Biochemist: The target is a DUF2867 domain-containing protein from Bacteroidota, possibly just one domain of it: MKKVIEEKLLLKKHHQNLLNPIDFTDTFSTTNHQDSIKVIAQSIFNYTPKWIDVLFNIRNRIASFIGLKNEIPKDYNNEFRTGGYVGFFKIYNCGDSECILGVNDSHLNFRVIITKETSNYYNIKVTTLVQYNNLKGKIYMSIIKPFHQIIVRRMVSNAFKQKIQR

The starting binder is a nanobody: QVQLQESGGGLVQAGGSLRLSCAASGRTSNVDFMGWFRQAPGKEREFVAAVNRDGDKTYNADSVKGRFTISRDNAKNTVSLQMNSLKPEDTAVYYCAAIPLLIGGFFFRIYWGQGTQVTVSS

In silico complex, binder last:
């Protein structure tokens, strides 16, 4: 039984306007009927595989060539509330069954939608939306896309929990 | 791959000052940001301040703006936090952080120091 699967999901209407346009989307799903959506979100963003350092090395070579730079948001805080952040993703809205996170930068805009369903074995859905803001962002996303799928699968697996025995 | 060693913590009276320092070693070329977080007893670890690789952009939590100044010395591979006008509410373990961050913030890793205690008496 896989802890994490990739799904092809149609976006719900209220998600379709989170970015305009949406240039890339994927969905990875796992099982966790026990934890709150807050704990699930924190588990996803607090776990990073050791081999991610390979991506940072590749990024450093690319960044020195094309001049990519990162920023932390000016309003950064790590409180779990609307306007706070989990990881470096801003919390736009987070209820009991859905959490909408995002980041905007000069190259790419991201949205992450975490949903928790009450049924289904794969009840946690993590959907990524990406908008390209310029050619550098599109090139960067094309290079990291296969690594994105591997890494996000591992991050989502960190939210996995089997049912508690009685 | 990145090792961090904090220093400069201690006991200080309210209104006083302390300067924290953090030396980084290892594969620091991947580090885009260095900074400080703090954790008071019974509370979650919270962001305090950060500085980018070039040292020209700084970020401060609202609770410390105007009182704390972060600076970076790339020649010594160190980051410092000058803490002025200290309040009892600033009492916490202060952790140095080194953050490699991919564009967009989606993929990141935080390397943590072991922490240094800052105690502000009233």
């Amino acid at each position: 039984m896989k802890k994490v699967i990739e799904e092809k999901l149609l976006l719900k209407k209220h998600h379709q306007n989170l970015l305009n346009p949406i240039d890339f989307t994927d969905t990875f799903s796992t099982t966790n009927h026990q934890d709150s959506i807050k704990v699930i979100a924190q588990s996803i963003f607090n776990y990073t595989p050791k081999w991610i350092d390979v991506l940072f090395n590749i990024r450093n070579r690319i960044a020195s060539f094309i001049g990519l730079k990162n920023e932390i948001p000016k309003d950064y805080n790590n409180e779990f509330r609307t306007g706070g952040y989990v990881g470096f993703f801003k919390i736009y809205n987070c209820g009991d069954s859905e959490c909408i996170l995002g980041v905007n930068d000069s190259h790419l805009n991201f949205r992450v939608i975490i949903t928790k369903e009450t049924s289904n074995y794969y009840n946690i859905k993590v959907t990524t939306l990406v908008q390209y803001n310029n050619l550098k962002g599109k090139i960067y996303m094309s290079i990291i896309k296969p690594f994105h799928q591997i890494i996000v699968r591992r991050m989502v697996s960190n939210a996995f929990k089997q049912k508690i025995q009685r | 791959q990145v090792q961090l060693q904090e220093s400069g913590g201690g006991l200080v009276q309210a209104g006083g000052s302390l300067r924290l320092s953090c030396a980084a070693s290892g594969r620091t070329s991947n580090v885009d940001f260095m900074g400080w977080f703090r954790q008071a007893p019974g509370k979650e670890r919270e962001f305090v301040a950060a500085v980018n690789r070039d040292g020209d952009k700084t970020y401060n939590a609202d609770s410390v703006k105007g009182r704390f100044t972060i600076s970076r010395d790339n020649a010594k591979n160190t980051v410092s936090l000058q803490m002025n006008s200290l309040k009892p509410e600033d009492t916490a373990v202060y952790y140095c952080a080194a953050i490699p961050l991919l564009i967009g913030g989606f993929f990141f890793r935080i390397y943590w120091g072991q922490g240094t205690q800052v105690t502000v008496s009233s």

Where do they meet?

Structural biologist: All structures and binding outcomes here are computed, not measured, and numbering runs sequentially along each chain. The nanobody's CDR3 lies against hydrophobic target residues, including F56, F88, F89 and the helix carrying H148, I151, V152 and M155. CDR1, CDR2 and the framework meet target R59 and the loop from N70 to N78.

Biochemist: Each trial is compared with the reference, the best design so far. What does S29R do in the binder's CDR1?

Structural biologist: Predicted binding is about the same, so the starting design remains the reference. Serine only grazes target N60, and arginine does likewise, finding no partner for its charge.

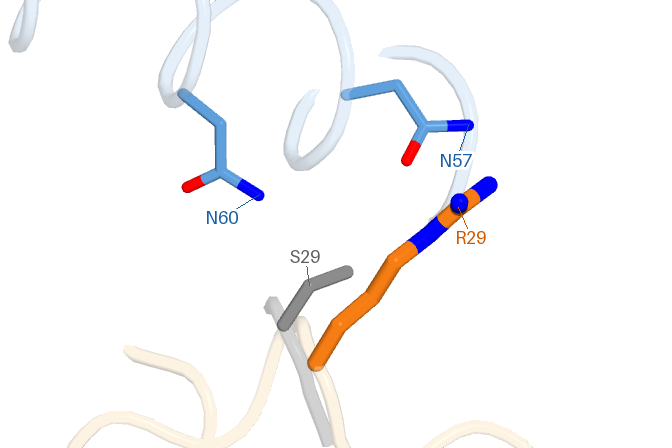
S29R near target N57 and N60, with the old side chain gray, the new one orange and target residues blue. The close-ups each come from a single predicted structure, whose polar contacts are dashed; the text follows the consensus of the predictions, so the two can differ.

Biochemist: And G104R, in CDR3?

Structural biologist: It is predicted to bind far more weakly. The glycine backbone hydrogen-bonds to target D105, whereas the arginine variant has no reliable pose. Despite the nearby acid, the loop probably needs glycine's small size or backbone freedom.

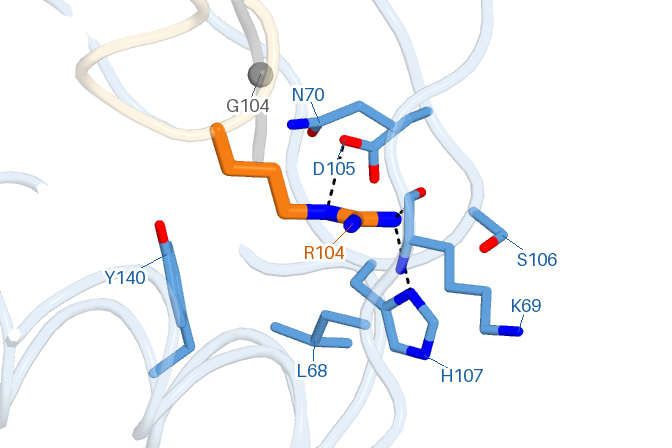
G104R with target residues including N70, D105 and Y140.

Biochemist: What about F33L+F107I?

Structural biologist: The pair is predicted to bind much more weakly, and cannot be placed with confidence. Binder F33 in CDR1 rests against target N70, E71 and I72, and binder F107 in CDR3 against target H148, I151, V152 and M155. Smaller aliphatic side chains may cover these surfaces poorly, but either replacement could be responsible.

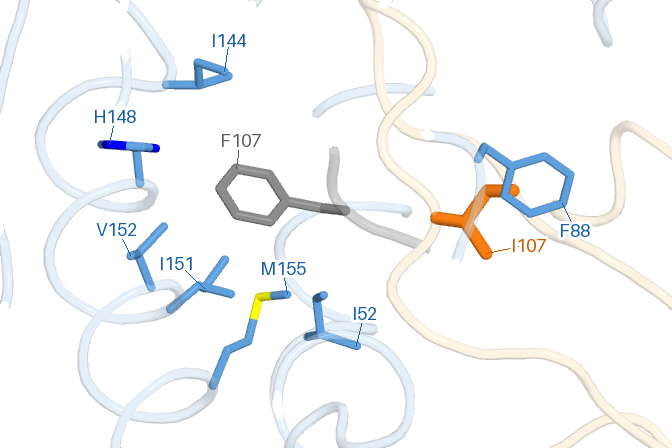
F107I laid onto the reference pose, with target residues including H148, I151, V152 and M155.

Biochemist: How does F107Q+R109G fare in CDR3?

Structural biologist: It is predicted to bind more weakly. Glutamine leaves the target helix for F88 and F89, while glycine gives up binder R109's salt bridge to target D53. The pose shifts, and binder F108 trades its contacts with target T48, G87 and F88 for I151. Losing either the ring or the charge could explain the result.

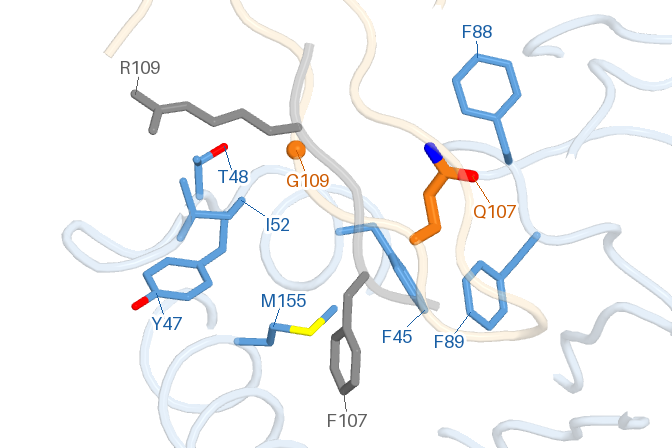
F107Q+R109G with target residues including F45, T48, F88 and F89.

Biochemist: In CDR2, what happens with D54G+Y59F?

Structural biologist: Predicted binding is far weaker, with no dependable pose. Binder D54 only brushes target K69, and binder Y59 leans on target I72, as phenylalanine presumably could. Those contacts don't explain so large a loss.

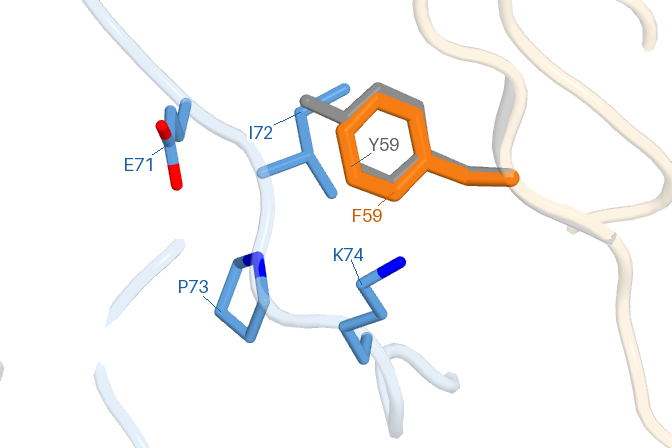
Y59F laid onto the reference pose, beside target E71, I72, P73 and K74.

Biochemist: And D32G, in CDR1?

Structural biologist: This variant is predicted to bind far more weakly, and its placement is uncertain. Binder D32 forms a salt bridge with target R59. Glycine removes that pairing and may also loosen the loop.

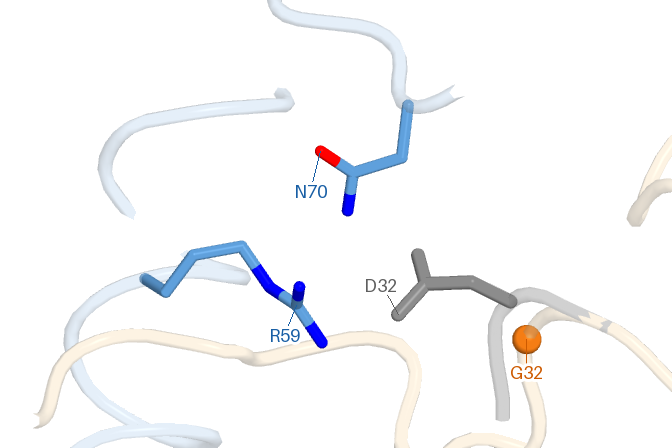
D32G laid onto the reference pose, near target R59 and N70.

Biochemist: What does F107Y do?

Structural biologist: It is predicted to bind more tightly and becomes the reference. Tyrosine keeps contact with target I151, reaches I144 and hydrogen-bonds to H148, though it eases away from V152 and M155. An aromatic ring with a polar tip seems to suit a hydrophobic helix surface that includes a histidine.

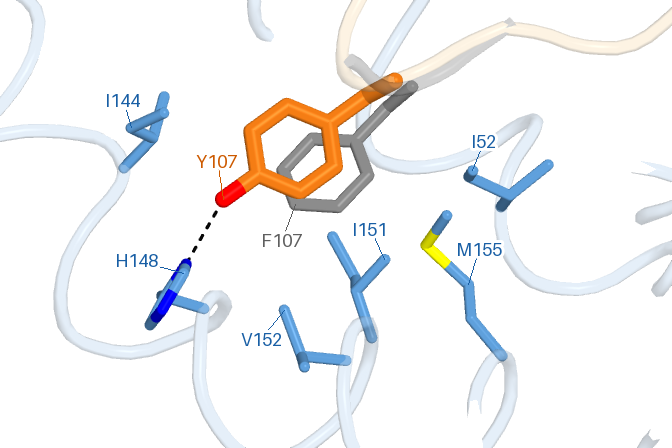
F107Y with target residues including I144, H148 and I151.

Biochemist: With that carried forward, what about N30Y+Y111T?

Structural biologist: Together they are predicted to bind more weakly. In CDR1, binder N30 lies against target F56, whereas tyrosine lies against D53. In CDR3, binder Y111 hydrogen-bonds to target D53, and the shorter threonine makes no lasting contact. That lost bond may matter, but the two effects can't be separated.

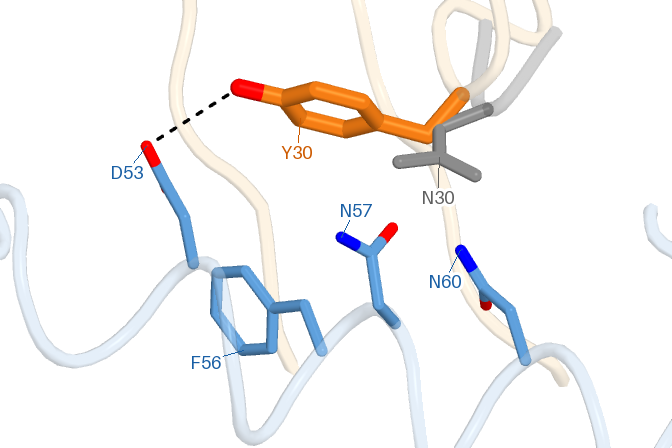
N30Y with target D53, F56, N57 and N60.

Biochemist: And L101M, in CDR3?

Structural biologist: Predicted binding is tighter, so M101 joins Y107 in the reference. Like leucine, methionine touches target F88 and makes backbone hydrogen bonds to R59 and N70, though it no longer presses against N70. Its flexible chain may fit more comfortably, but the contacts show no clear gain.

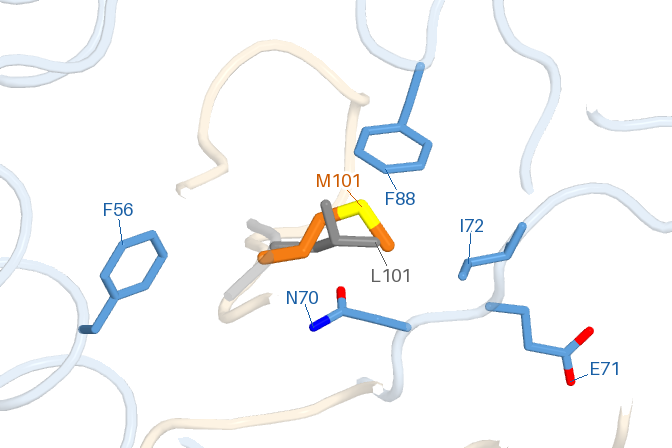
L101M with target residues including F56, N70 and F88.

Biochemist: What about F106M, further along that loop?

Structural biologist: It is predicted to bind more weakly. Binder F106 occupies a pocket lined by target F45, F89, F110, V112, T128, H148, V152 and M155. Methionine retains only F89 and F110, so it seems to fill the pocket less well in this design. A new salt bridge from binder D54 to target K69 apparently doesn't compensate.

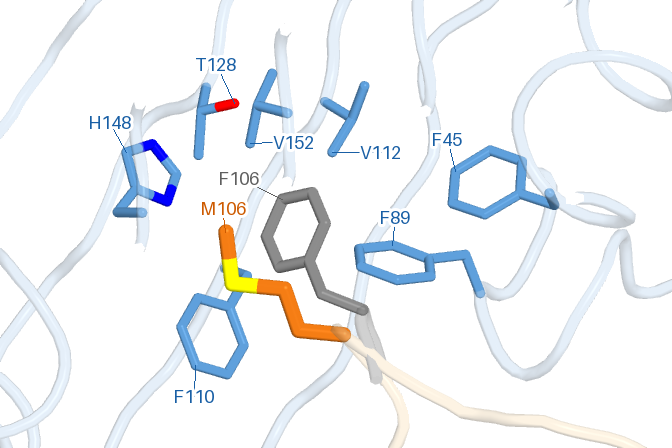
F106M with target residues including F45, F89, F110 and V152.

Biochemist: How does Y59N+I110W do?

Structural biologist: The pair is predicted to bind more tightly, and both enter the reference. In CDR2, asparagine keeps the contact with target I72 and adds a hydrogen bond to the backbone of P73. In CDR3, isoleucine has no steady partner, whereas tryptophan reaches target F88 and hydrogen-bonds to Y76. Binder R27 also gains a salt bridge to target D53, although binder N30 and M101 lose hydrogen bonds to target N57 and N70, respectively. Either replacement, or both, could supply the gain.

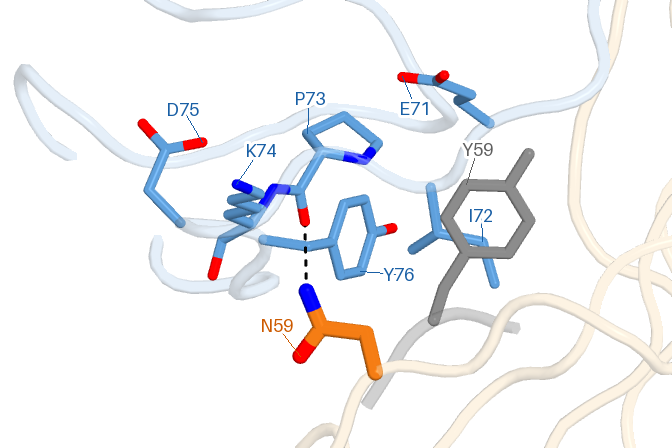
Y59N with target residues including I72, P73 and Y76.

Biochemist: What happens with Y107R?

Structural biologist: Binding is predicted to be weaker. Tyrosine hydrogen-bonds to target H148 and lies along I151 and M155, while arginine moves to F88, F89 and V103. Neighbouring binder F106 also loses target F45, F89 and V112. The ring at 107 probably helps seat this part of CDR3.

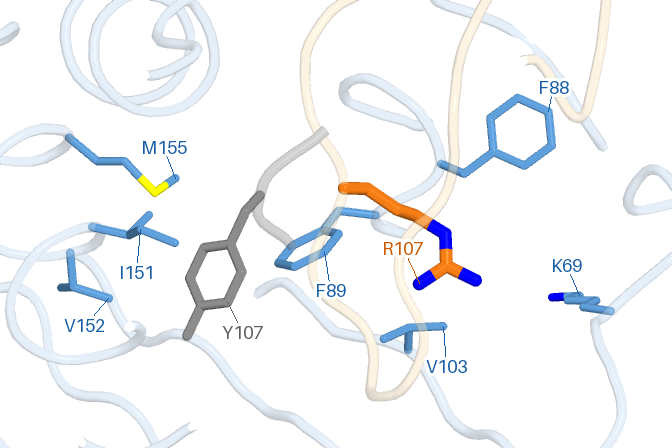
Y107R with target residues including F88, F89, V103 and I151.

Biochemist: And F106M, this time alongside N59 and W110?

Structural biologist: Here predicted binding is essentially unchanged, and the reference keeps F106. Methionine gives up most of phenylalanine's pocket, including target F45, F89 and V112, and touches I144 and H148. The contacts don't explain why that is tolerated now. Perhaps the grip added elsewhere makes the pocket less critical.

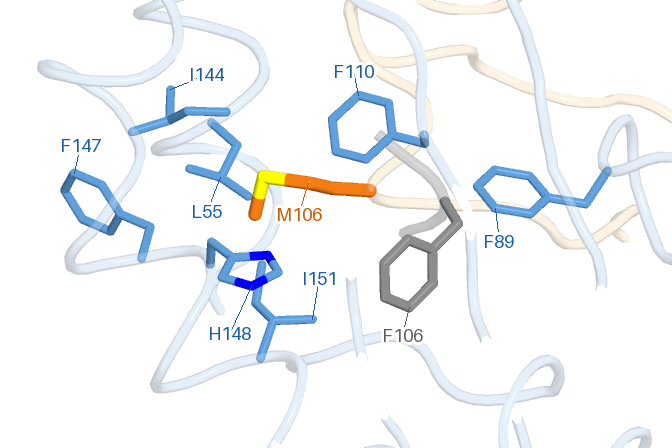
F106M with target residues including F89, I144 and H148.

Biochemist: What about F33I+Y107R?

Structural biologist: That combination is predicted to bind far more weakly. Arginine again leaves the helix for target F88 and F89. Isoleucine keeps target I72 and F88 but loses N70 and E71. Binder N52 also loses its hydrogen bonds to target N70, and binder E44 its salt bridge to target K38. Since the drop exceeds that of Y107R alone, F33I probably adds to the cost.

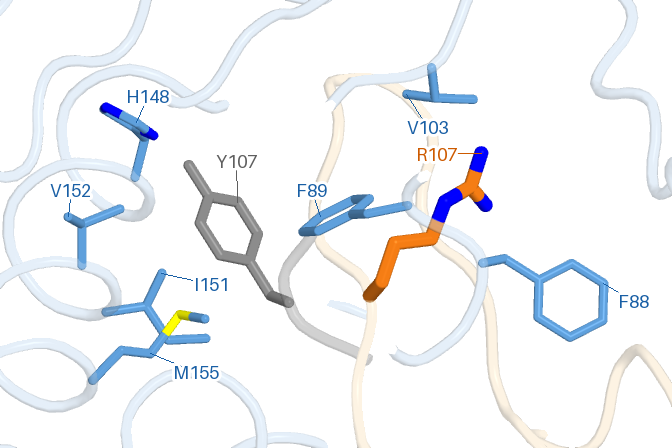
Y107R with target residues including F88, F89 and H148.

Biochemist: In CDR2, what does A50V+R53D do?

Structural biologist: The variant is predicted to bind more weakly. Valine touches target I72, as alanine does. Binder R53 sits near the like charge of target R59, so aspartate might seem attractive, but it finds no steady partner. Binder N52, between the replacements, loses its hold on target N70, which suggests that one or both disturb the loop.

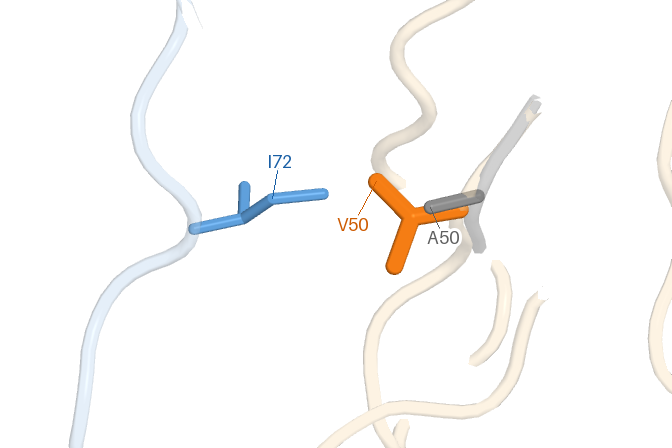
A50V beside target I72.

Biochemist: And P100S, in CDR3?

Structural biologist: There is little change in predicted binding, so the reference keeps proline. Both residues touch target F56. Binder W110 loses its hydrogen bond to target Y76, while binder F108 gains target F45 and V86, so the changes may roughly balance.

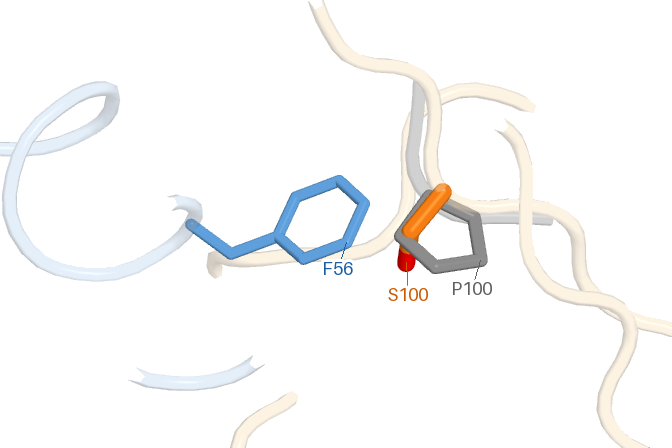
P100S beside target F56.

Biochemist: Which design is best overall?

Structural biologist: The one with Y59N+L101M+F107Y+I110W. It has a confidently modelled interface and is predicted to bind far more tightly than the start: QVQLQESGGGLVQAGGSLRLSCAASGRTSNVDFMGWFRQAPGKEREFVAAVNRDGDKTNNADSVKGRFTISRDNAKNTVSLQMNSLKPEDTAVYYCAAIPMLIGGFYFRWYWGQGTQVTVSS

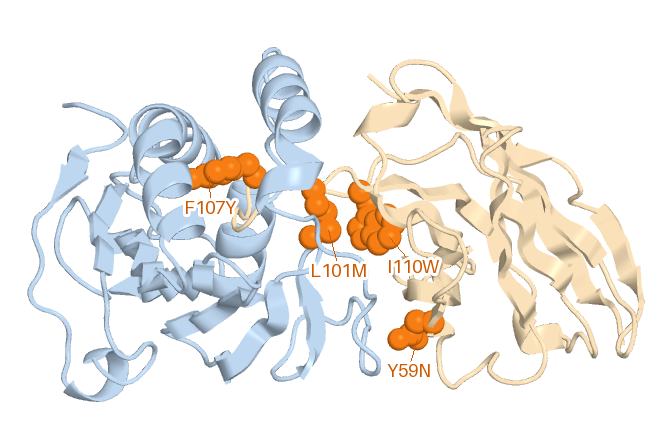
The final complex, with the target pale blue, the binder pale orange and side chains that differ from the start as orange spheres.

Biochemist: What does this target want from a binder?

Structural biologist: The predictions favor a largely hydrophobic CDR3 flanked by well-placed polar contacts. They prefer tyrosine at binder 107 against target H148 and I151, methionine at 101 by target F88, and glycine at 104. Phenylalanine at 106 fills the pocket, although its advantage over methionine depends on the rest of the design. Outside CDR3, they favor aspartate at 32 opposite target R59 and probably phenylalanine at 33 against target N70 to I72. Binder N59 and W110, which reach target P73 and Y76, are supported as a pair.

The predictions argue against arginine at 104 or 107 and glycine at 32, and suggest caution with changes that pull binder N52 off target N70. Binder positions 29 and 100 look more forgiving, at least toward arginine and serine, respectively.